The target is the transcriptional regulatory protein BaeR from Lachnospiraceae, possibly a single domain of it.

Target sequence: MVGKSECTVTPTEFRLLKILAENKGKLLTYDVLLEQLWDCNGQFVDKHTLAVNINRLRKKIEDAEHKYISNVYGMGYQWVG

Starting design, a 71-residue minibinder: SPMEIVIEILYQQLKNGGSVSWMSEKELENMIRELTAALNDSKTSPKMKKMSRSLRRYLKKELAELRRRQQ

A model of the two together, with the target as the first chain:
Amino acid sequence: MVGKSECTVTPTEFRLLKILAENKGKLLTYDVLLEQLWDCNGQFVDKHTLAVNINRLRKKIEDAEHKYISNVYGMGYQWVG
Amino acid sequence: SPMEIVIEILYQQLKNGGSVSWMSEKELENMIRELTAALNDSKTSPKMKKMSRSLRRYLKKELAELRRRQQ
């Protein structure tokens, strides 16, 4: 029997999505993103956890024809979509 | 628009049985504001307006419930 719940975004993923989308075209540095997520979550978020959440978000919203989030290596992330 | 992608994702999550109980009062208020803006924008497609209306109705109920629990 195949029953499949759909992919849903977690609170952290949604907050990332919204922050990036609201700032389309602007490079959001790691520090800016971490500060925003720390305030929203009430828990410490580090650069590794940020990367994990970005990758999970990208898998849920992007495909070969729709790329929205650019990694600016060493600096942060940007909504380019 | 980037905000329309946000709206669609949240709408789909709720349509499929997901929850927004994790959203703060501020986040609910902000999202309701964005949905109202989408509904008032003449360039918003009828499909997006239908999604926005439905989602806004749901979020307003959530916000009212959250405020009731805080009394």
């Amino acid at each position: 029997m195949v029953g499949k719940s759909e992919c849903t975004v977690t609170p952290t993923e949604f907050r990332l999505l919204k922050i990036l989308a609201e700032n389309k075209g602007k490079l959001l540095t790691y520090d800016v993103l971490l500060e925003q997520l720390w305030d929203c979550n009430g828990q410490f978020v580090d650069k590794h956890t940020l990367a994990v959440n970005i990758n999970r978000l990208r898998k849920k919203i992007e495909d070969a024809e729709h790329k929205y989030i650019s990694n600016v290596y060493g600096m942060g992330y940007q909504w380019v979509g | 628009s980037p905000m329309e992608i946000v709206i669609e994702i949240l709408y789909q999550q709720l349509k499929n049985g997901g929850s927004v109980s994790w959203m703060s009062e501020k986040e609910l208020e902000n999202m309701i504001r964005e949905l109202t803006a989408a509904l008032n924008d003449s360039k918003t497609s009828p499909k997006m307006k239908k999604m926005s209306r439905s989602l806004r109705r749901y979020l307003k109920k959530e916000l009212a419930e959250l405020r009731r629990r805080q009394q």

The site centers on a target helix bearing Pro11, Phe14, Arg15, Leu17, Lys18, Ala21 and Glu22. Around it lie the loop from Glu6 to Val9, further loop residues Lys24 and Tyr68, helical Cys40 and Ile61, and Trp79 on a strand. The starting binder meets this surface with its first helix, the following loop and its second helix.

All structures and outcomes here come from prediction, and none has been measured in an assay. Each mutant is made from the running best and compared with it.

## Mutant 1: Trp22 and Met31

Replacing Trp22 with Phe and Met31 with Val is strongly disfavored by the calculation. In the binder's loop, Phe22 still meets target Pro11 and Phe14 and keeps the backbone hydrogen bond to Arg15, but loses tryptophan's packing against that arginine. On the second helix, Val31 rests against target Lys18, which methionine only grazed. The smaller ring may cover the site less well, though the two replacements are not separated.

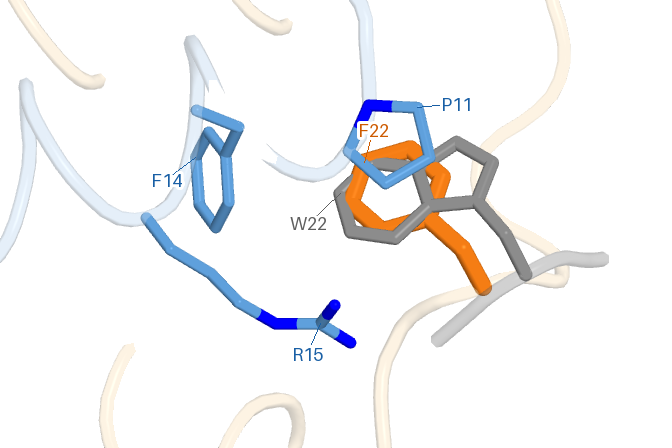
Trp22 to Phe beside target Pro11, Phe14 and Arg15, with the old side chain gray, the new one orange and target residues blue. Only one of the repeated predictions is pictured each time, with dashes for its possible hydrogen bonds; the description keeps to bonds found in a majority of the models.

## Mutant 2: Met3

Met3 to Tyr gives a poorer predicted binder. Methionine, on the first helix, only brushes target Glu22, and tyrosine finds no lasting partner. Binder Val6 gains contact with target Lys18 while binder Ile9 loses target Ile61, suggesting that the ring shifts how the helix sits.

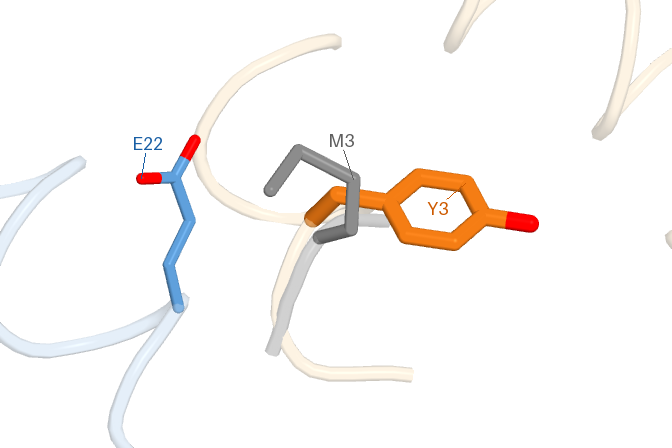
Met3 to Tyr near target Glu22.

## Mutant 3: Ile9 and Gln13

With Ile9 to Val and Gln13 to Asn, the modelled interface improves, and this mutant becomes the running best. Both replacements shorten side chains on the first helix. The new valine keeps contact with target Val9 and Leu17 but no longer reaches Ile61. Asn13, like glutamine, lies against target Thr8 and hydrogen-bonds to the backbone of target Val9. Binder Val6 also picks up target Lys18. Shorter side chains may let the helix settle closer, but neither replacement can be credited alone.

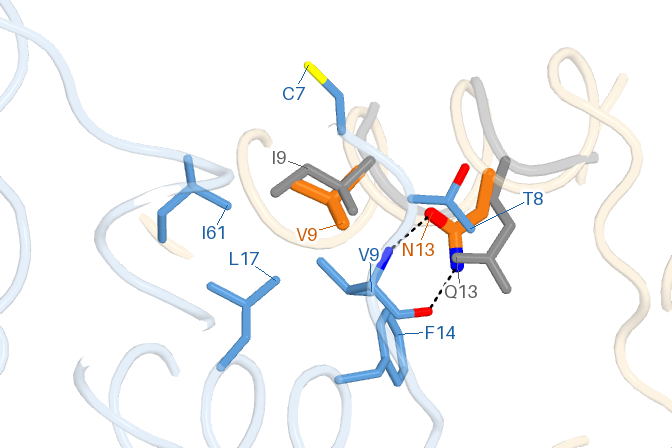
Ile9 to Val and Gln13 to Asn, with target Thr8, Val9, Leu17 and Ile61 among the residues drawn.

## Mutant 4: Leu10

Leu10 to Ile is predicted to be severely damaging. Both residues contact target Phe14 from the first helix, so the contacts do not explain the loss. Isoleucine branches next to the backbone, which may suit the helix or the fit against the ring less well.

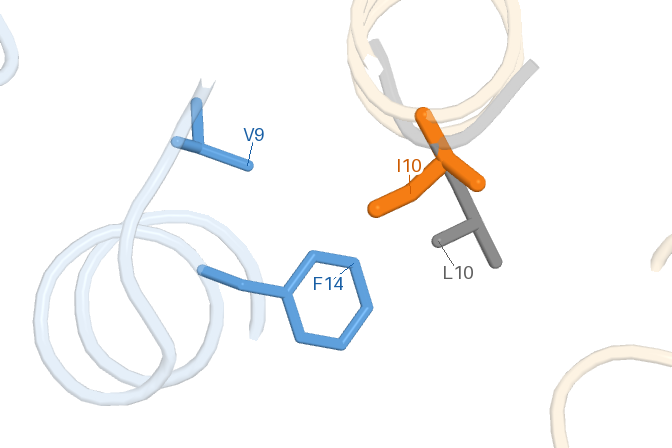
Leu10 to Ile beside target Val9 and Phe14.

## Mutant 5: Pro2 and Lys43

Pro2 to Ala with Lys43 to Arg leaves the prediction essentially unchanged. At the start of the first helix, alanine retains target Ala21 and Trp79 and gives up Lys24, a contact that appears dispensable. Binder position 43, in a loop, has no steady target partner with either residue.

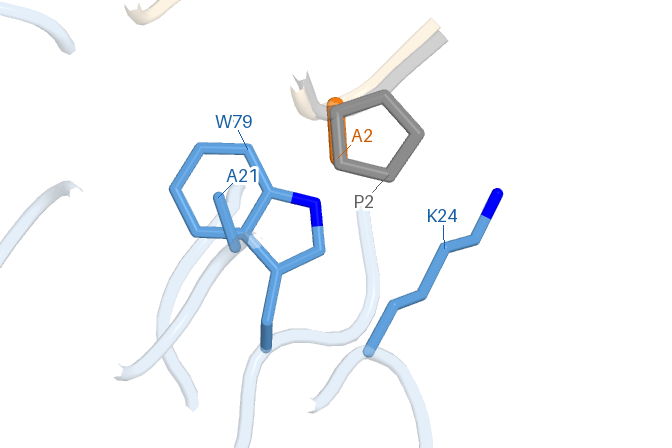
Pro2 to Ala beside target Ala21, Lys24 and Trp79.

## Mutant 6: Ile5

Ile5 to Lys is predicted to be tolerated, without gain. Lysine lies against target Tyr68 and Trp79 as isoleucine does. Its hydrocarbon stem can plausibly cover these rings while the charged tip stays in solvent.

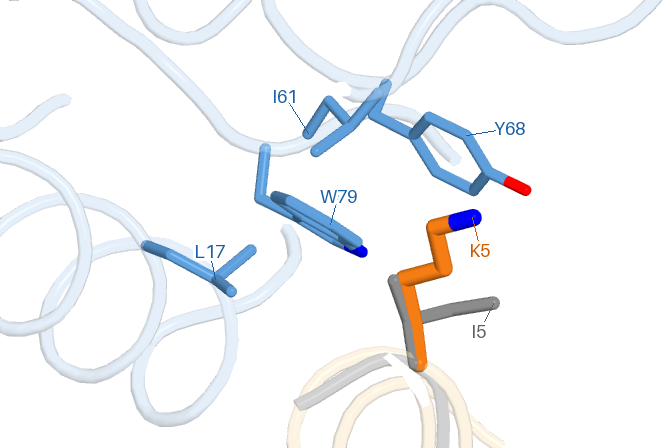
Ile5 to Lys near target Leu17, Ile61, Tyr68 and Trp79.

## Mutant 7: Gly18

Gly18 to Glu comes out ahead in the prediction and is carried forward in the new running best. Glycine, in the loop after the first helix, makes no steady target contact, whereas glutamate reaches target Thr8. Binder Met31 also settles against target Lys18. No salt bridge appears for the glutamate, so added surface contact is the likelier explanation.

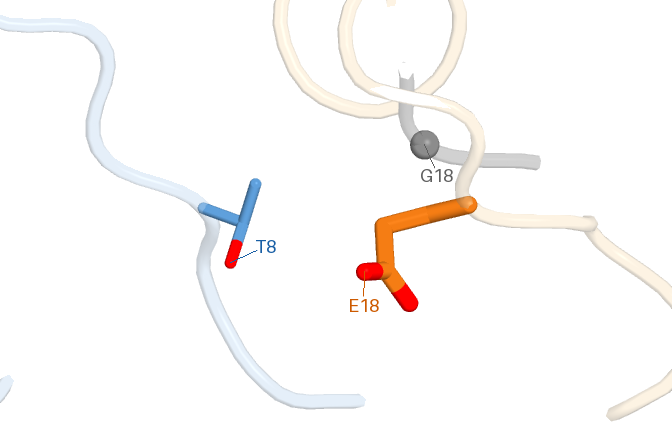
Gly18 to Glu beside target Thr8.

## Mutant 8: Trp22 and Ala64

The modelled interface deteriorates with Trp22 to Phe and Ala64 to Lys. Phenylalanine again keeps target Pro11, Phe14 and the backbone hydrogen bond but loses the packing against Arg15. Position 64, on the binder's third helix, stays clear of the target. Both mutants containing Phe22 fall behind, which implicates the loss of tryptophan, although that replacement is never tested alone.

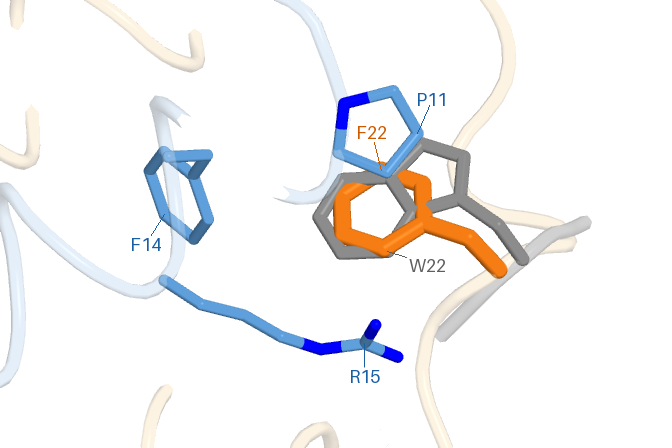
Trp22 to Phe beside target Pro11, Phe14 and Arg15.

## Mutant 9: Asn30

Asn30 to Glu is neutral in the calculation. On the second helix, a hydrogen bond to target Lys18 becomes a salt bridge, but the new negative charge also sits near target Glu22. Attraction and repulsion may cancel.

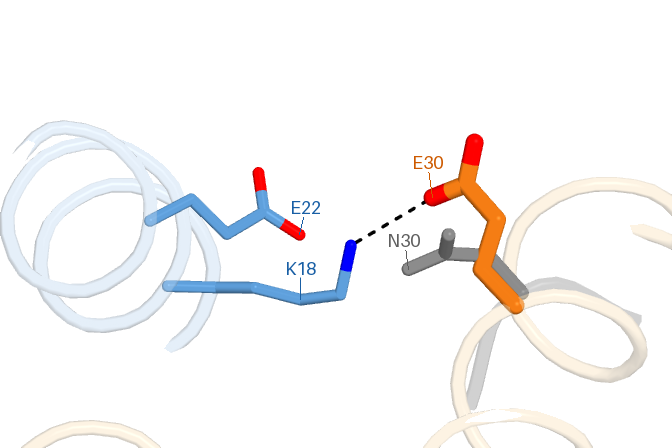
Asn30 to Glu near target Lys18 and Glu22.

## Mutant 10: Asn30 and Glu34

Combining Asn30 to Glu with Glu34 to Tyr also comes out level. Glu30 has the same mixed surroundings as before. One turn along the helix, Tyr34 exchanges a like-charge approach to target Glu22 for a hydrogen bond and side-chain contact, and binder Met31 gains target Phe14. These apparently helpful contacts bring no net predicted benefit.

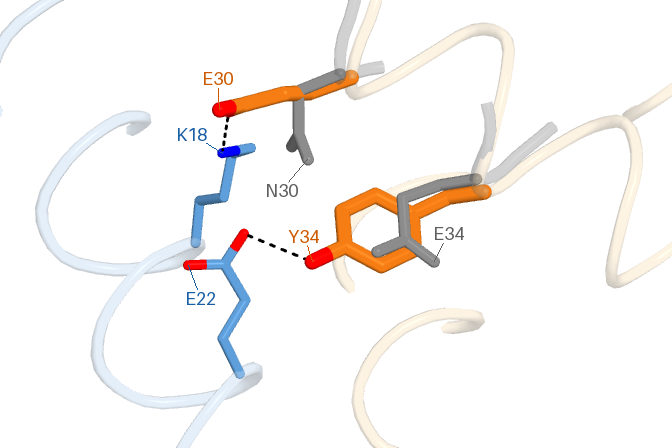
Asn30 to Glu and Glu34 to Tyr near target Lys18 and Glu22.

## Mutant 11: Glu34

Glu34 to Met makes little difference to the prediction. Methionine removes the like charge near target Glu22 and makes no steady contact itself. Elsewhere, binder Met3 gains target Ala21 and Glu22, and binder Met23 gains Phe14. Together with the tyrosine result, this suggests that the original repulsion costs little.

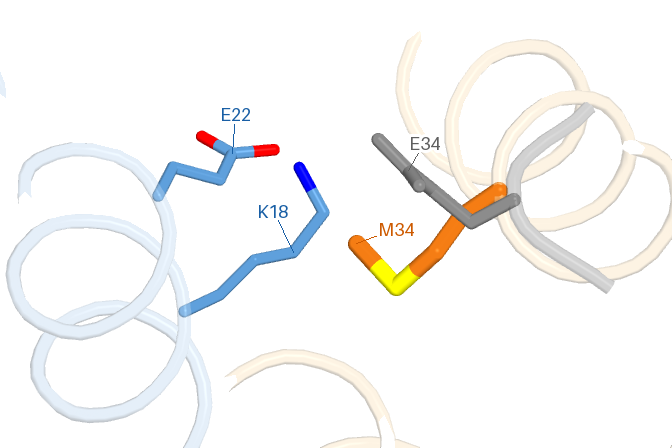
Glu34 to Met near target Lys18 and Glu22.

## Mutant 12: Gln12

The calculation is indifferent to Gln12 to Trp. Glutamine, on the first helix, only skims target Cys7, and tryptophan finds no stable contact, so its extra bulk apparently goes unused.

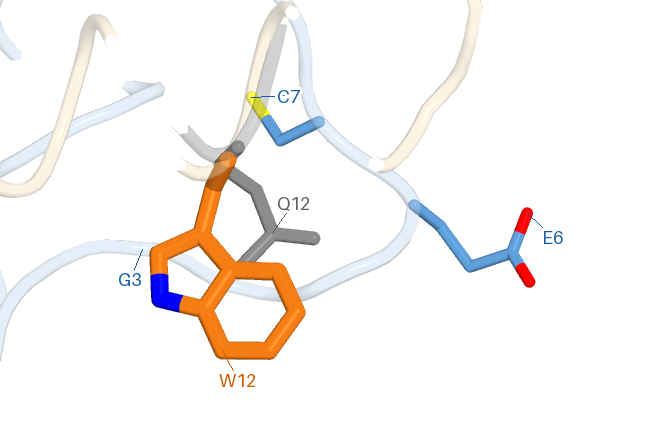
Gln12 to Trp near target Gly3, Glu6 and Cys7.

## Mutant 13: Glu27

Glu27 to Arg yields a far poorer predicted binder. Glutamate on the second helix forms a salt bridge with target Arg15, and after the replacement the binder can no longer be placed with confidence. Its new contacts are therefore unknown, but turning an attractive charge pair into a repulsive one is the likely cause.

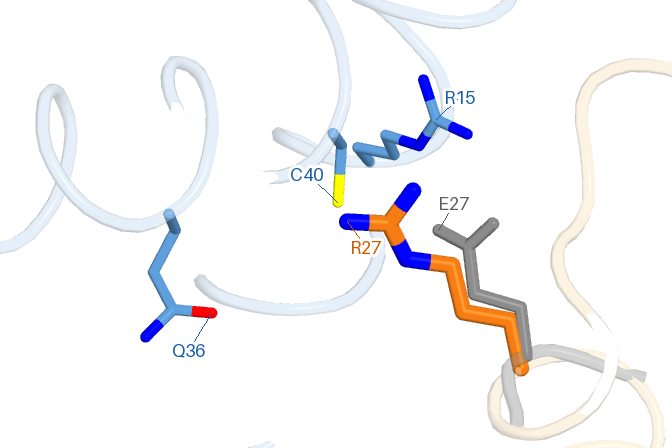
Glu27 to Arg, laid onto the earlier design's pose, near target Arg15, Gln36 and Cys40.

## Mutant 14: Asn13 and Asn16

Asn13 to Gln with Asn16 to Gln comes out behind in the prediction. Gln13 keeps target Thr8 and the hydrogen bond to the Val9 backbone, and also presses against that valine. At the end of the first helix, Asn16 rests on target Thr8, whereas Gln16 only grazes it and Glu6. The longer side chains may fit this target loop less well.

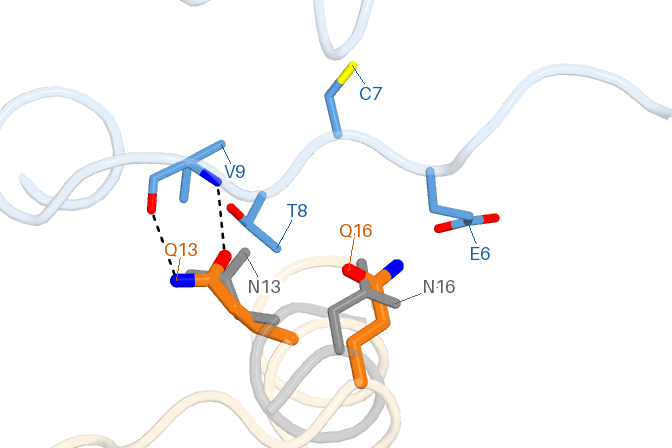
Asn13 to Gln and Asn16 to Gln along target Glu6, Cys7, Thr8 and Val9.

## Mutant 15: Leu10 and Asn16

Leu10 to Met with Asn16 to Gly is predicted to be tolerated, with no advantage. Methionine keeps the contact with target Phe14, glycine nearly loses Thr8, and binder Asn13 gains contact with target Val9. Methionine, like leucine, is unbranched next to the backbone, which fits the proposed explanation for the isoleucine result.

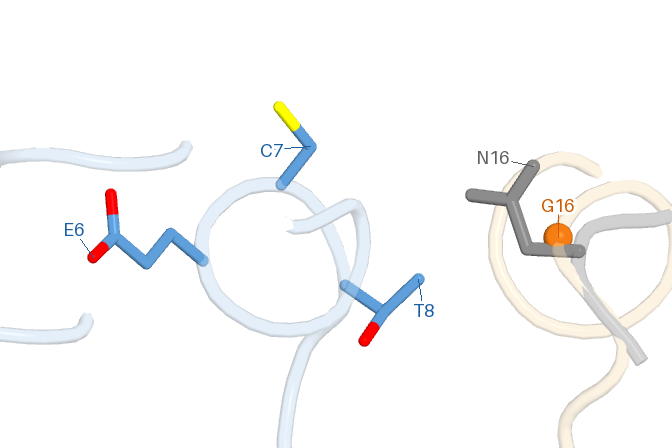
Asn16 to Gly near target Glu6, Cys7 and Thr8.

## Mutant 16: Asn16

Asn16 to Gln alone neither helps nor harms the modelled interface. Glutamine keeps target Thr8 and extends to Glu6. The loss in mutant 14 therefore probably stems from Gln13, alone or in combination with Gln16.

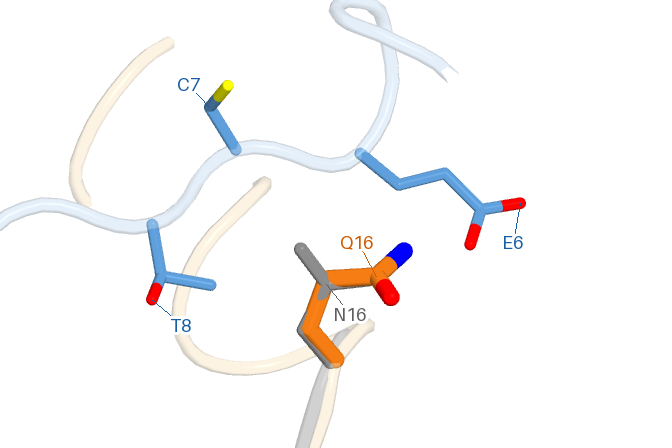
Asn16 to Gln near target Glu6, Cys7 and Thr8.

## Mutant 17: Asn16

Asn16 to Tyr is on a par with the running best in the prediction. The ring lies against target Thr8, as asparagine does, and finds no new partner. This position appears insensitive to side-chain size.

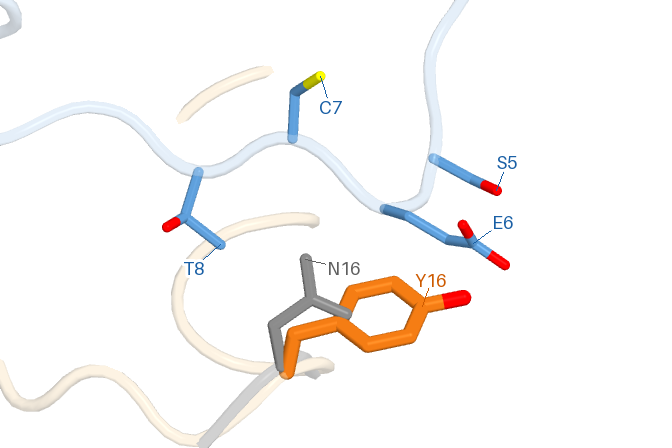
Asn16 to Tyr near target Ser5, Glu6, Cys7 and Thr8.

## The final design

The best design overall is mutant 7, which carries Ile9 to Val, Gln13 to Asn and Gly18 to Glu. It is a far better predicted binder than the starting design, and its interface is modelled with confidence.

Final sequence: SPMEIVIEVLYQNLKNGESVSWMSEKELENMIRELTAALNDSKTSPKMKKMSRSLRRYLKKELAELRRRQQ

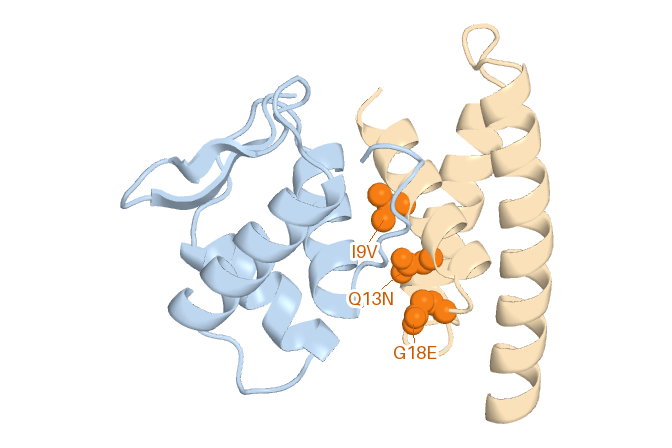
The final complex, with the target pale blue, the binder pale orange and the side chains that differ from the start shown as orange spheres.

## What the target wants

The predictions favor a nonpolar helix face, formed by binder Val6, Val9 and Leu10, over target Val9, Phe14 and Leu17. Position 10 suits leucine and appears to accept methionine. Along the target loop, they favor a short amide at binder position 13, in combination with valine at 9, to hydrogen-bond to the backbone of target Val9, and glutamate over glycine at position 18 to reach Thr8. Target Arg15 appears to be an anchor, best served by the broad ring of binder Trp22 and the negative charge of Glu27.

Binder positions 2, 5, 12, 16, 30 and 34 accept the replacements tried, and extra contacts there bring no predicted gain. The predictions argue most strongly against arginine at position 27 and isoleucine at 10. They also disfavor tyrosine at 3 and, on evidence from paired replacements, phenylalanine at 22 and glutamine at 13.